Substitutions in a minibinder against a bacterial ABC transporter ATP-binding protein

The target is the ATP-binding protein of a bacterial amino acid ABC transporter.

Target sequence: MLEVRGIGKQFGGVSALRDVSLECRKGEIRGLIGPNGAGKSSLINVISGVLTPDKGAVALDGRNVAGKGPEVAARAGIARTFQNLRLFANLSVAQNIEVALTSARALRPDAVRGFDLHAEMVAFSLIARSEDAARTLSYGDQRRLEILRALALGPSVLLLDEPAAGMNDVESAALAELIRGIRDRFGCAIIVIDHDLHFIMKLSERITVMDMGAVIAEGPVDAIRRDPKVIEIYLGSTP

Starting binder sequence: SYEEAYSKLTDNEKDLVDRAVKRLKKDPSSIPLGLPLYVPGPDDDEDDDSDLYAFKEDGKWVIAVYDSKGNYTELVVEL

Modelled complex:
Amino acid sequence: MLEVRGIGKQFGGVSALRDVSLECRKGEIRGLIGPNGAGKSSLINVISGVLTPDKGAVALDGRNVAGKGPEVAARAGIARTFQNLRLFANLSVAQNIEVALTSARALRPDAVRGFDLHAEMVAFSLIARSEDAARTLSYGDQRRLEILRALALGPSVLLLDEPAAGMNDVESAALAELIRGIRDRFGCAIIVIDHDLHFIMKLSERITVMDMGAVIAEGPVDAIRRDPKVIEIYLGSTP
Amino acid sequence: SYEEAYSKLTDNEKDLVDRAVKRLKKDPSSIPLGLPLYVPGPDDDEDDDSDLYAFKEDGKWVIAVYDSKGNYTELVVEL
């Protein structure tokens, strides 16, 4: 279980994160929403070890990983994708995944002992392109490859940063099914940030809403959809 | 070549690469393959003009650099 406990962060006296707490259980898909500048990126950066918080903790199964860098977070079982694609463009599809598996076998051998590369490439609809360079894939296939590479690290927590960005409704629906399949097969905790509220609301079981560096609401999707504070701040007061 | 790829980098990217190479030469077993090398910027929330990764290809170490415009550069490192 991931627990974010009282995280604070300032940049030059401006509070990017103000006493932020949330949790995500194994097998839970949690949406993280809020306006631009709400602190969502800073929070994901703290969880993944990219950003050192000024105070608070990030506990994964009771062990604090906050402020110890992305390598420690990865060894503890936190993997992420990025808003912009981060593929090894000259490596093949299979090679991109094998790089992550090689790292995971060194860092988290028990977590990836049963990882079936071929079966996962089939599940991600990438097997036919296995030997092709990553740069030759469509945008949607590159996104699938990035998610599969992150999954090949054997995470207990998977952070997806705007995975449906640039997708139409058909593509985003297919991506939602893929993410649910990941949750069902691997049982990891998944946190998803996206600007597509329809995608997030369909995918998530619970939603955390941020504004101005703080959590302003948390709960099941239906409760968040009706929350007056969320409607006022995020969904707007004007039609 | 390394020199050709390196010459195309910005001064900030050159600094990041130099630090990554120094870490790689000091202890290559400490490098997490296919994960971001931790190279914090002074303004973490708005930084990431470039991201660095390291991996092995054909027995050689490669440092991959992404800039904020999405340009991708590989540098083959001799240990």

All structures and binding outcomes here are computed predictions, not measurements.

Q: What does L33K/Y66F/Y72D do to the starting binder?

A: It gives a predicted loss. The binder gains charges at loop position 33 and strand position 72, and loses a hydroxyl at strand position 66. Neither sequence is placed reliably on the target, so contacts cannot explain the difference. The starting binder remains the working design.

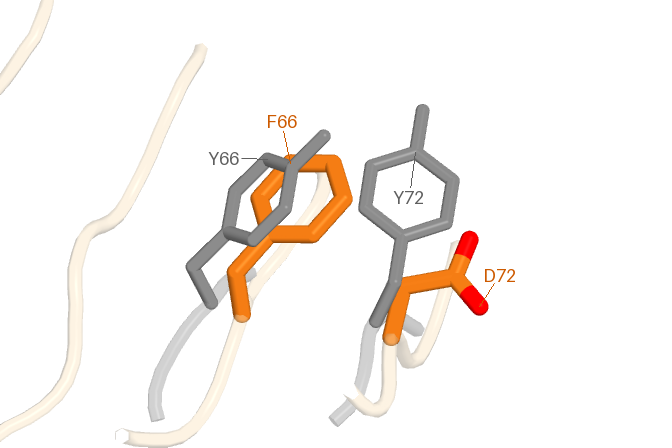
Y66F and Y72D, with the old binder laid onto the new pose, old side chains gray and new ones orange; target residues would be blue, but none is near enough to draw. Dashes in these pictures mark polar contacts in a single prediction; the text goes by what most predictions agree on, which may be fewer bonds.

Q: How does L33F/F55I fare?

A: This variant is expected to be a weaker binder and is dropped. It adds a ring to the binder's loop and removes one from its first strand, with the binding mode still uncertain.

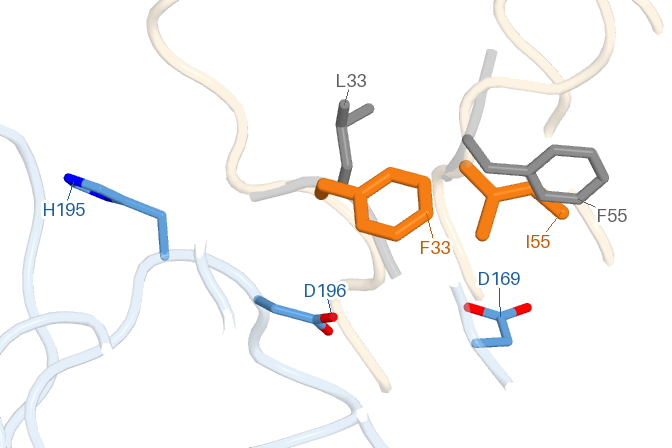
L33F and F55I, with the old binder laid onto the new pose, near target Asp169, His195 and Asp196.

Q: What about Y53I alone?

A: It is predicted to be deleterious and is not kept. Isoleucine generally suits a strand such as the binder's first, but no dependable interface emerges here.

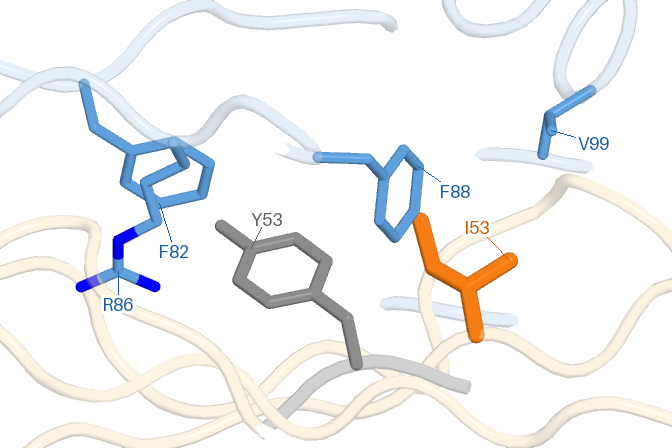
Y53I with target Phe82, Arg86, Phe88 and Val99.

Q: What follows from L35M/Y66N/Y72P?

A: A predicted loss follows, and the working design stays. The binder's loop gets a more flexible side chain, while two strands lose aromatic rings. Proline may disrupt the third strand, though there is no trustworthy complex to test that against.

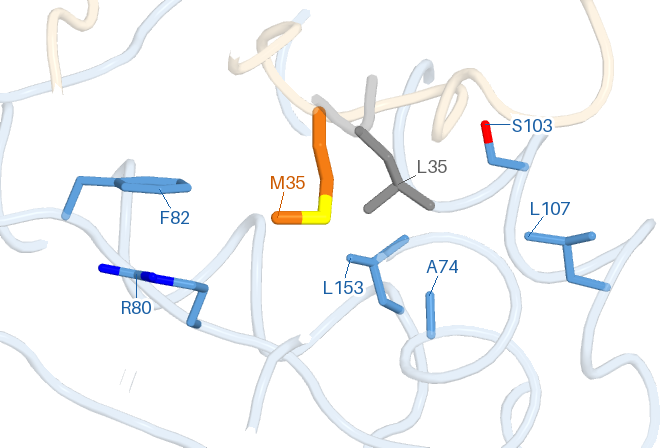
L35M with target Ala74, Arg80, Phe82, Ser103, Leu107 and Leu153.

Q: And if the same third-strand position takes Y72I?

A: This too is expected to be a weaker binder and is set aside. Binder position 72 stays hydrophobic but loses its ring and hydroxyl, and the docking remains unresolved.

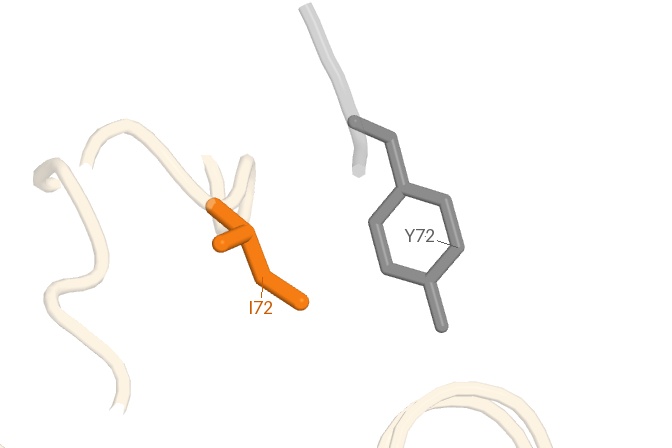
Y72I, with the old binder laid onto the new pose and no target residue near enough to draw.

Q: What is the effect of S1M/L33G/Y53K?

A: The combination is predicted to be deleterious and is discarded. It changes the binder's first residue, strips a side chain from the loop and puts a positive charge on the first strand. No reliable contacts distinguish their effects.

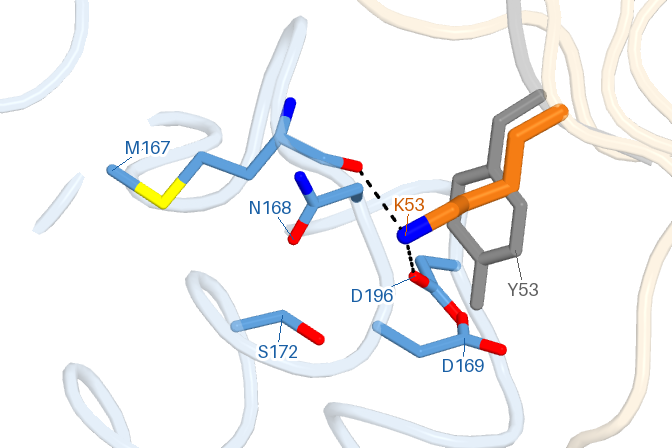
Y53K, with the old binder laid onto the new pose, near target Met167, Asn168, Asp169, Ser172 and Asp196.

Q: How does Y38N/Y66L compare with the working design?

A: It is a predicted loss, so neither substitution stays. Binder tyrosines in a loop and on the second strand give way to smaller residues, and the placement is still too uncertain to interpret.

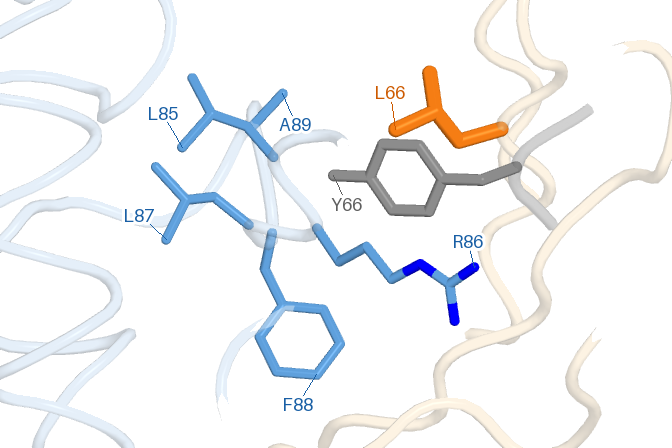
Y66L with target Leu85, Arg86, Leu87, Phe88 and Ala89.

Q: What happens with R23H/Y53Q/F55M?

A: The variant is expected to be a weaker binder and is rejected. The binder loses a firm positive charge from its second helix and two rings from its first strand, without settling into a credible complex.

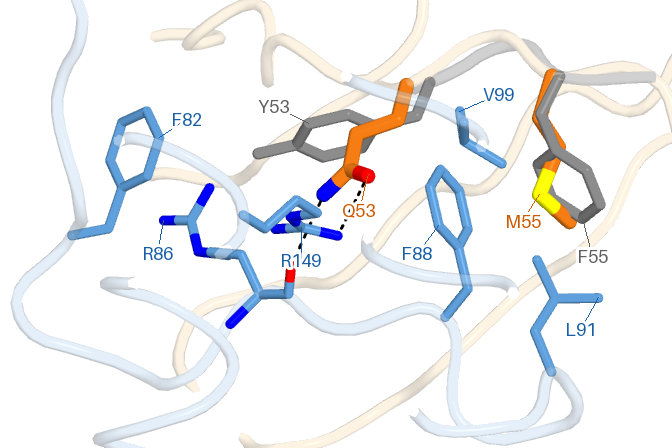
Y53Q and F55M with target Phe82, Arg86, Phe88, Leu91, Val99 and Arg149.

Q: What does L33Y do?

A: It brings a predicted gain and becomes the working design. With leucine here the binder had no reliable placement. Now binder Tyr33 rests against Val99 and Thr102 on a target helix, and its backbone hydrogen bonds to target Ser103. The broad ring plausibly covers this partly polar surface better than leucine can. Phenylalanine was tried only alongside F55I, so the value of the hydroxyl is unknown.

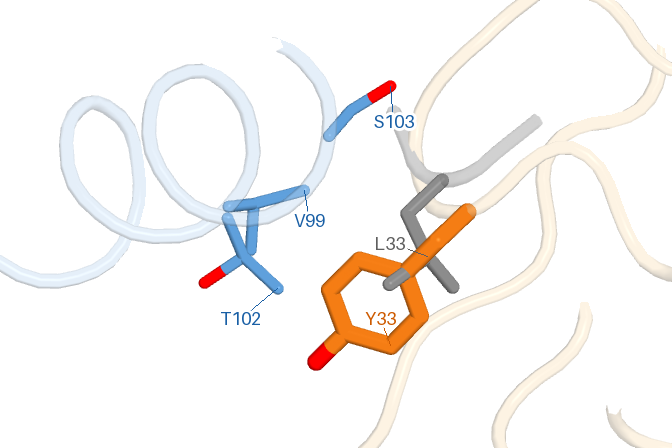
L33Y with target Val99, Thr102 and Ser103.

Q: Where does L35H/D49A/Y66V take this design?

A: It leads to a large predicted loss and is dropped. In the working design, binder Leu35 lies against target Ala74 and Leu153, while binder Asp49 only grazes target Arg86. Binder Tyr66 contacts target Arg86 and Leu87 and hydrogen bonds to their backbone.

The variant has no dependable pose. Histidine is more polar than leucine, and valine lacks tyrosine's reach and hydroxyl, so either could be responsible.

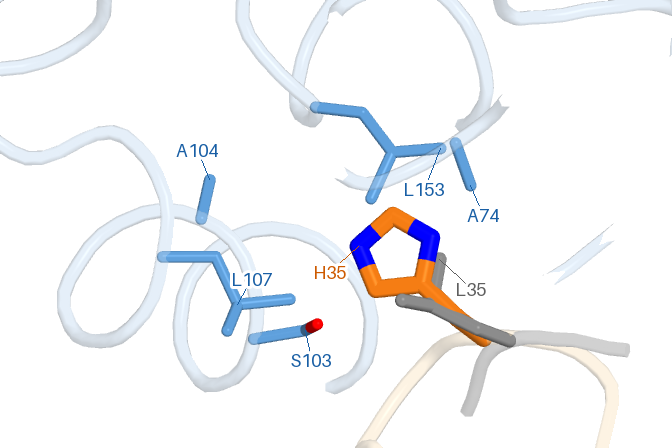
L35H, with the variant laid onto the earlier design's pose, near target Ala74, Ser103, Ala104, Leu107 and Leu153.

Q: What comes of Y33I/D51Y/E57K?

A: It is expected to be a much weaker binder, and none of it is carried forward. It removes the binder's ring from target Val99 and Thr102, and the acid of binder Asp51 from a salt bridge with target Arg86. It also reverses the charge of binder Glu57, which lies against target Leu91. The placement becomes uncertain, and no single substitution can be blamed.

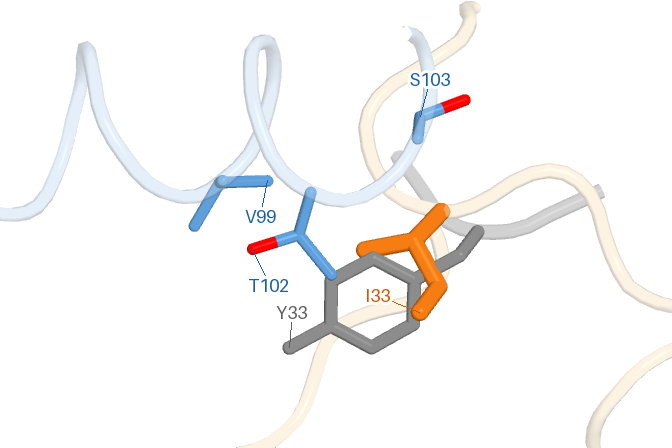
Y33I with target Val99, Thr102 and Ser103.

Q: How does Y53R fare by itself?

A: It is predicted to be strongly deleterious and is not adopted. Binder Tyr53 lies against target Phe88, whereas the arginine variant has no well-defined position. In this background, losing the ring and adding positive charge near the target's arginines may both be costly.

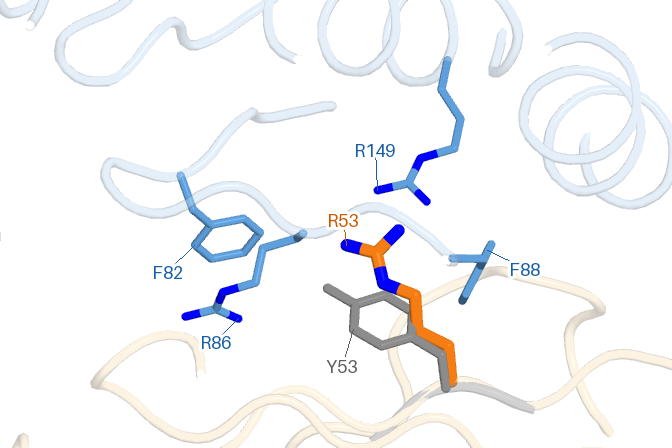
Y53R with target Phe82, Arg86, Phe88 and Arg149.

Q: What about D43N/E74D?

A: The result is a large predicted loss, and the working design stands. Binder Asp43 forms a salt bridge with target Lys9, which neutral asparagine cannot do. Binder Glu74 touches and hydrogen bonds to target Asn90, and aspartate may be too short for that. Both substitutions are chemically modest, yet together they leave no reliable pose.

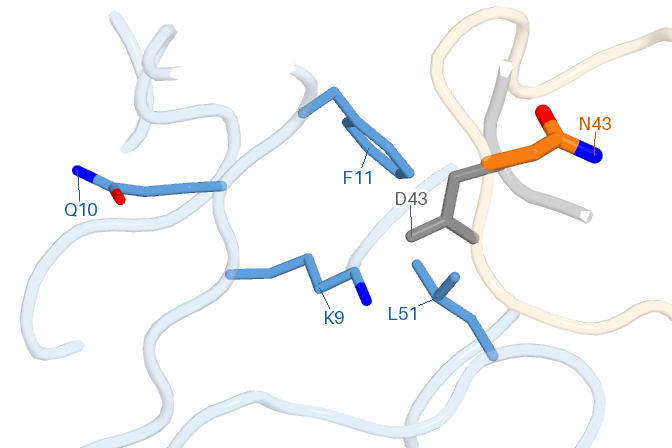
D43N, with the variant laid onto the earlier design's pose, near target Lys9, Gln10, Phe11 and Leu51.

Q: What does Y33T do?

A: This variant is expected to be a weaker binder, so Tyr33 stays. The binder's fit against target Val99, Thr102 and Ser103 gives way to an uncertain placement. Threonine offers a hydroxyl and the same backbone groups, which suggests that tyrosine's size and shape matter.

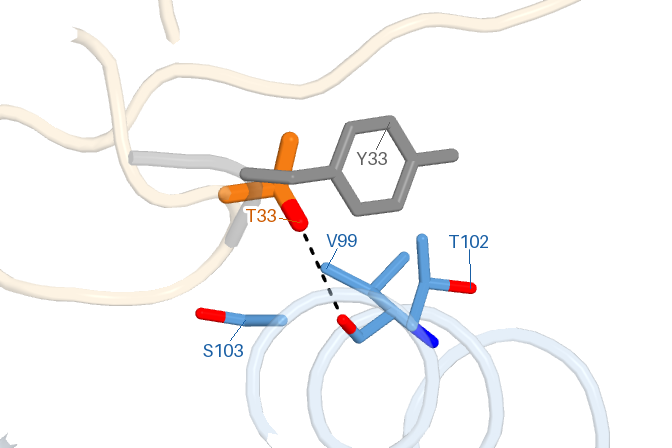
Y33T with target Val99, Thr102 and Ser103.

Q: How does F55Y/Y72M/E74I turn out?

A: It is a large predicted loss and is discarded. Binder Phe55 nestles among target Phe88, Leu91 and Val99, a nonpolar patch where an added hydroxyl may lack a partner. Methionine replaces the binder ring that covers target Phe88 and Ala89, and isoleucine cannot keep the side-chain hydrogen bond to target Asn90. Any of these could explain why the binding mode is no longer clear.

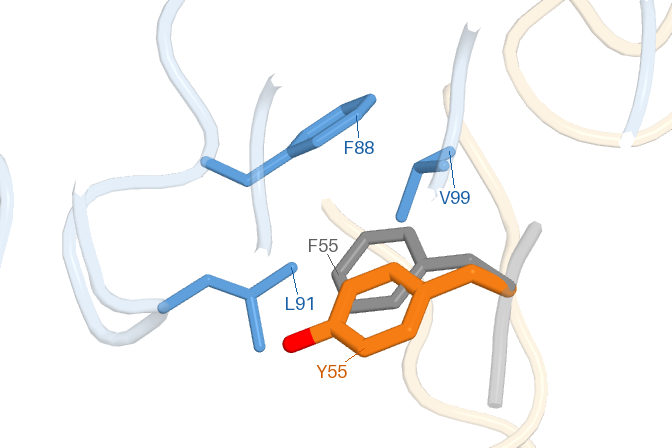
F55Y, with the variant laid onto the earlier design's pose, near target Phe88, Leu91 and Val99.

Q: And F55M/A64S?

A: The pair is predicted to be strongly deleterious and is left behind. Methionine lacks the flat, rigid face that binder Phe55 presents to the same patch. Serine adds polarity on the second strand, where binder Ala64 just brushes target Phe88. No credible pose survives, which suggests that the patch prefers its existing nonpolar partners, though the substitutions are not separated.

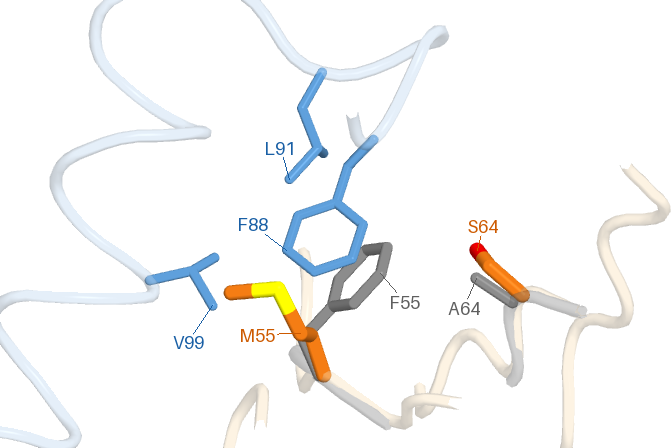
F55M and A64S, with the variant laid onto the earlier design's pose, near target Phe88, Leu91 and Val99.

Q: What is the effect of D49Y/E57K/K69D?

A: It gives a large predicted gain, and all three substitutions enter the working design. Binder Tyr49 only grazes target Arg86, as aspartate did, and binder Lys57 lies against target Leu91, as glutamate did. Binder Asp69 has no lasting contact, where lysine brushed target Asn84.

Elsewhere, binder Leu35 gains contact with target Glu71, while the salt bridges from binder Arg23 to target Glu71 and binder Asp43 to target Lys9 disappear. These changes do not readily explain the result. E57K also appeared in a losing variant, so its own effect remains unknown.

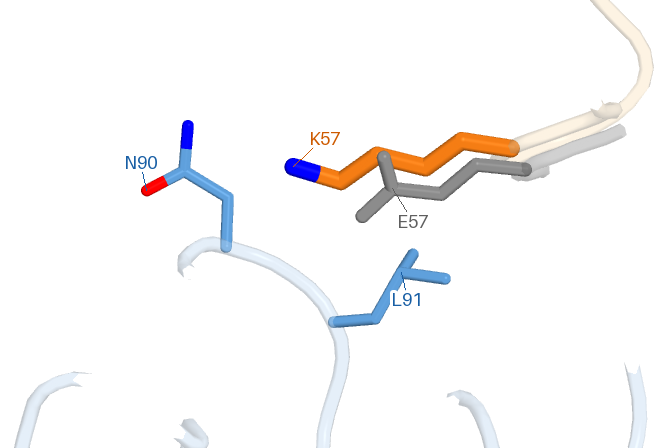
E57K with target Asn90 and Leu91.

Q: What does E46P/Y53R do in this background?

A: It is predicted to be beneficial, and both substitutions are kept. Binder Glu46 only skimmed target Phe11 and Ser42, whereas Pro46 sits against target Phe11, Asn45 and Leu51. Its nonpolar ring suits that surface and may stiffen the loop.

Binder Arg53 keeps the contacts that tyrosine makes with target Arg86 and Phe88 in this background, but brings like charge close to target Arg86 and Arg149. Binder Ala64 and Tyr66 pick up packing against target Phe88 and Leu87 respectively, while binder Leu35 leaves target Ala74. Y53R alone was a large predicted loss earlier. Proline may outweigh that cost, or the intervening substitutions may have eased it.

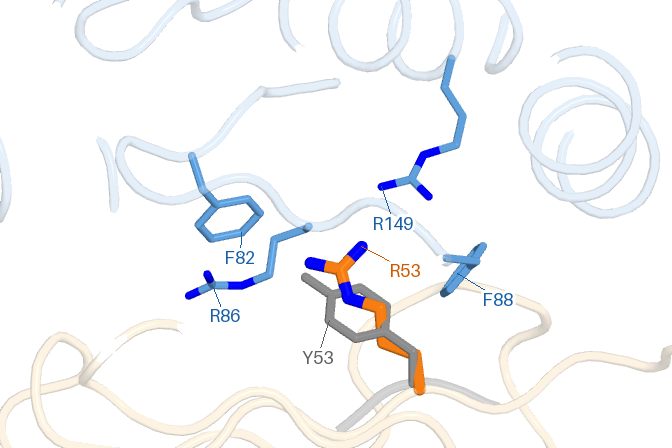
Y53R with target Phe82, Arg86, Phe88 and Arg149.

The best design overall carries L33Y/E46P/D49Y/Y53R/E57K/K69D. It has a confidently modelled interface and is expected to be a much stronger binder than the starting sequence.

Final binder sequence: SYEEAYSKLTDNEKDLVDRAVKRLKKDPSSIPYGLPLYVPGPDDDPDDYSDLRAFKKDGKWVIAVYDSDGNYTELVVEL

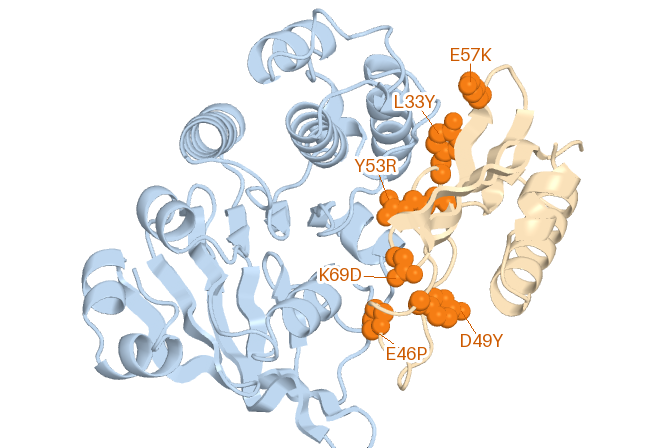
The whole final complex, with the target pale blue, the binder pale orange and side chains that differ from the start as orange spheres.

What, then, does this target want? The predictions favor nonpolar cover for target Phe88, Leu91 and Val99, supplied by phenylalanine at binder position 55, with binder Ala64 and Tyr72 also against Phe88. They favor tyrosine at binder position 33 against the target helix bearing Val99, Thr102 and Ser103, the only gain isolated to one substitution. Nonpolar binder loop residues extend the interface: Pro46 by target Phe11 and Leu51, and Pro32, Leu35, Pro36 and Val39 around target Pro70 and Glu71.

Along the target loop from Arg86 to Asn90, the predictions favor polar partners with enough reach. Binder Asp51 pairs with Arg86, Tyr66 hydrogen bonds to the backbone of Arg86 and Leu87, and Glu74 and Lys57 hydrogen bond to Asn90, the lysine to its backbone.

They disfavor a small residue at binder position 33. On the evidence of combined substitutions, they also disfavor replacing binder Phe55, Tyr66, Asp51 or Glu74. Positive charge at binder position 53 calls for caution, since it faces two target arginines and appears in a predicted gain only alongside other changes.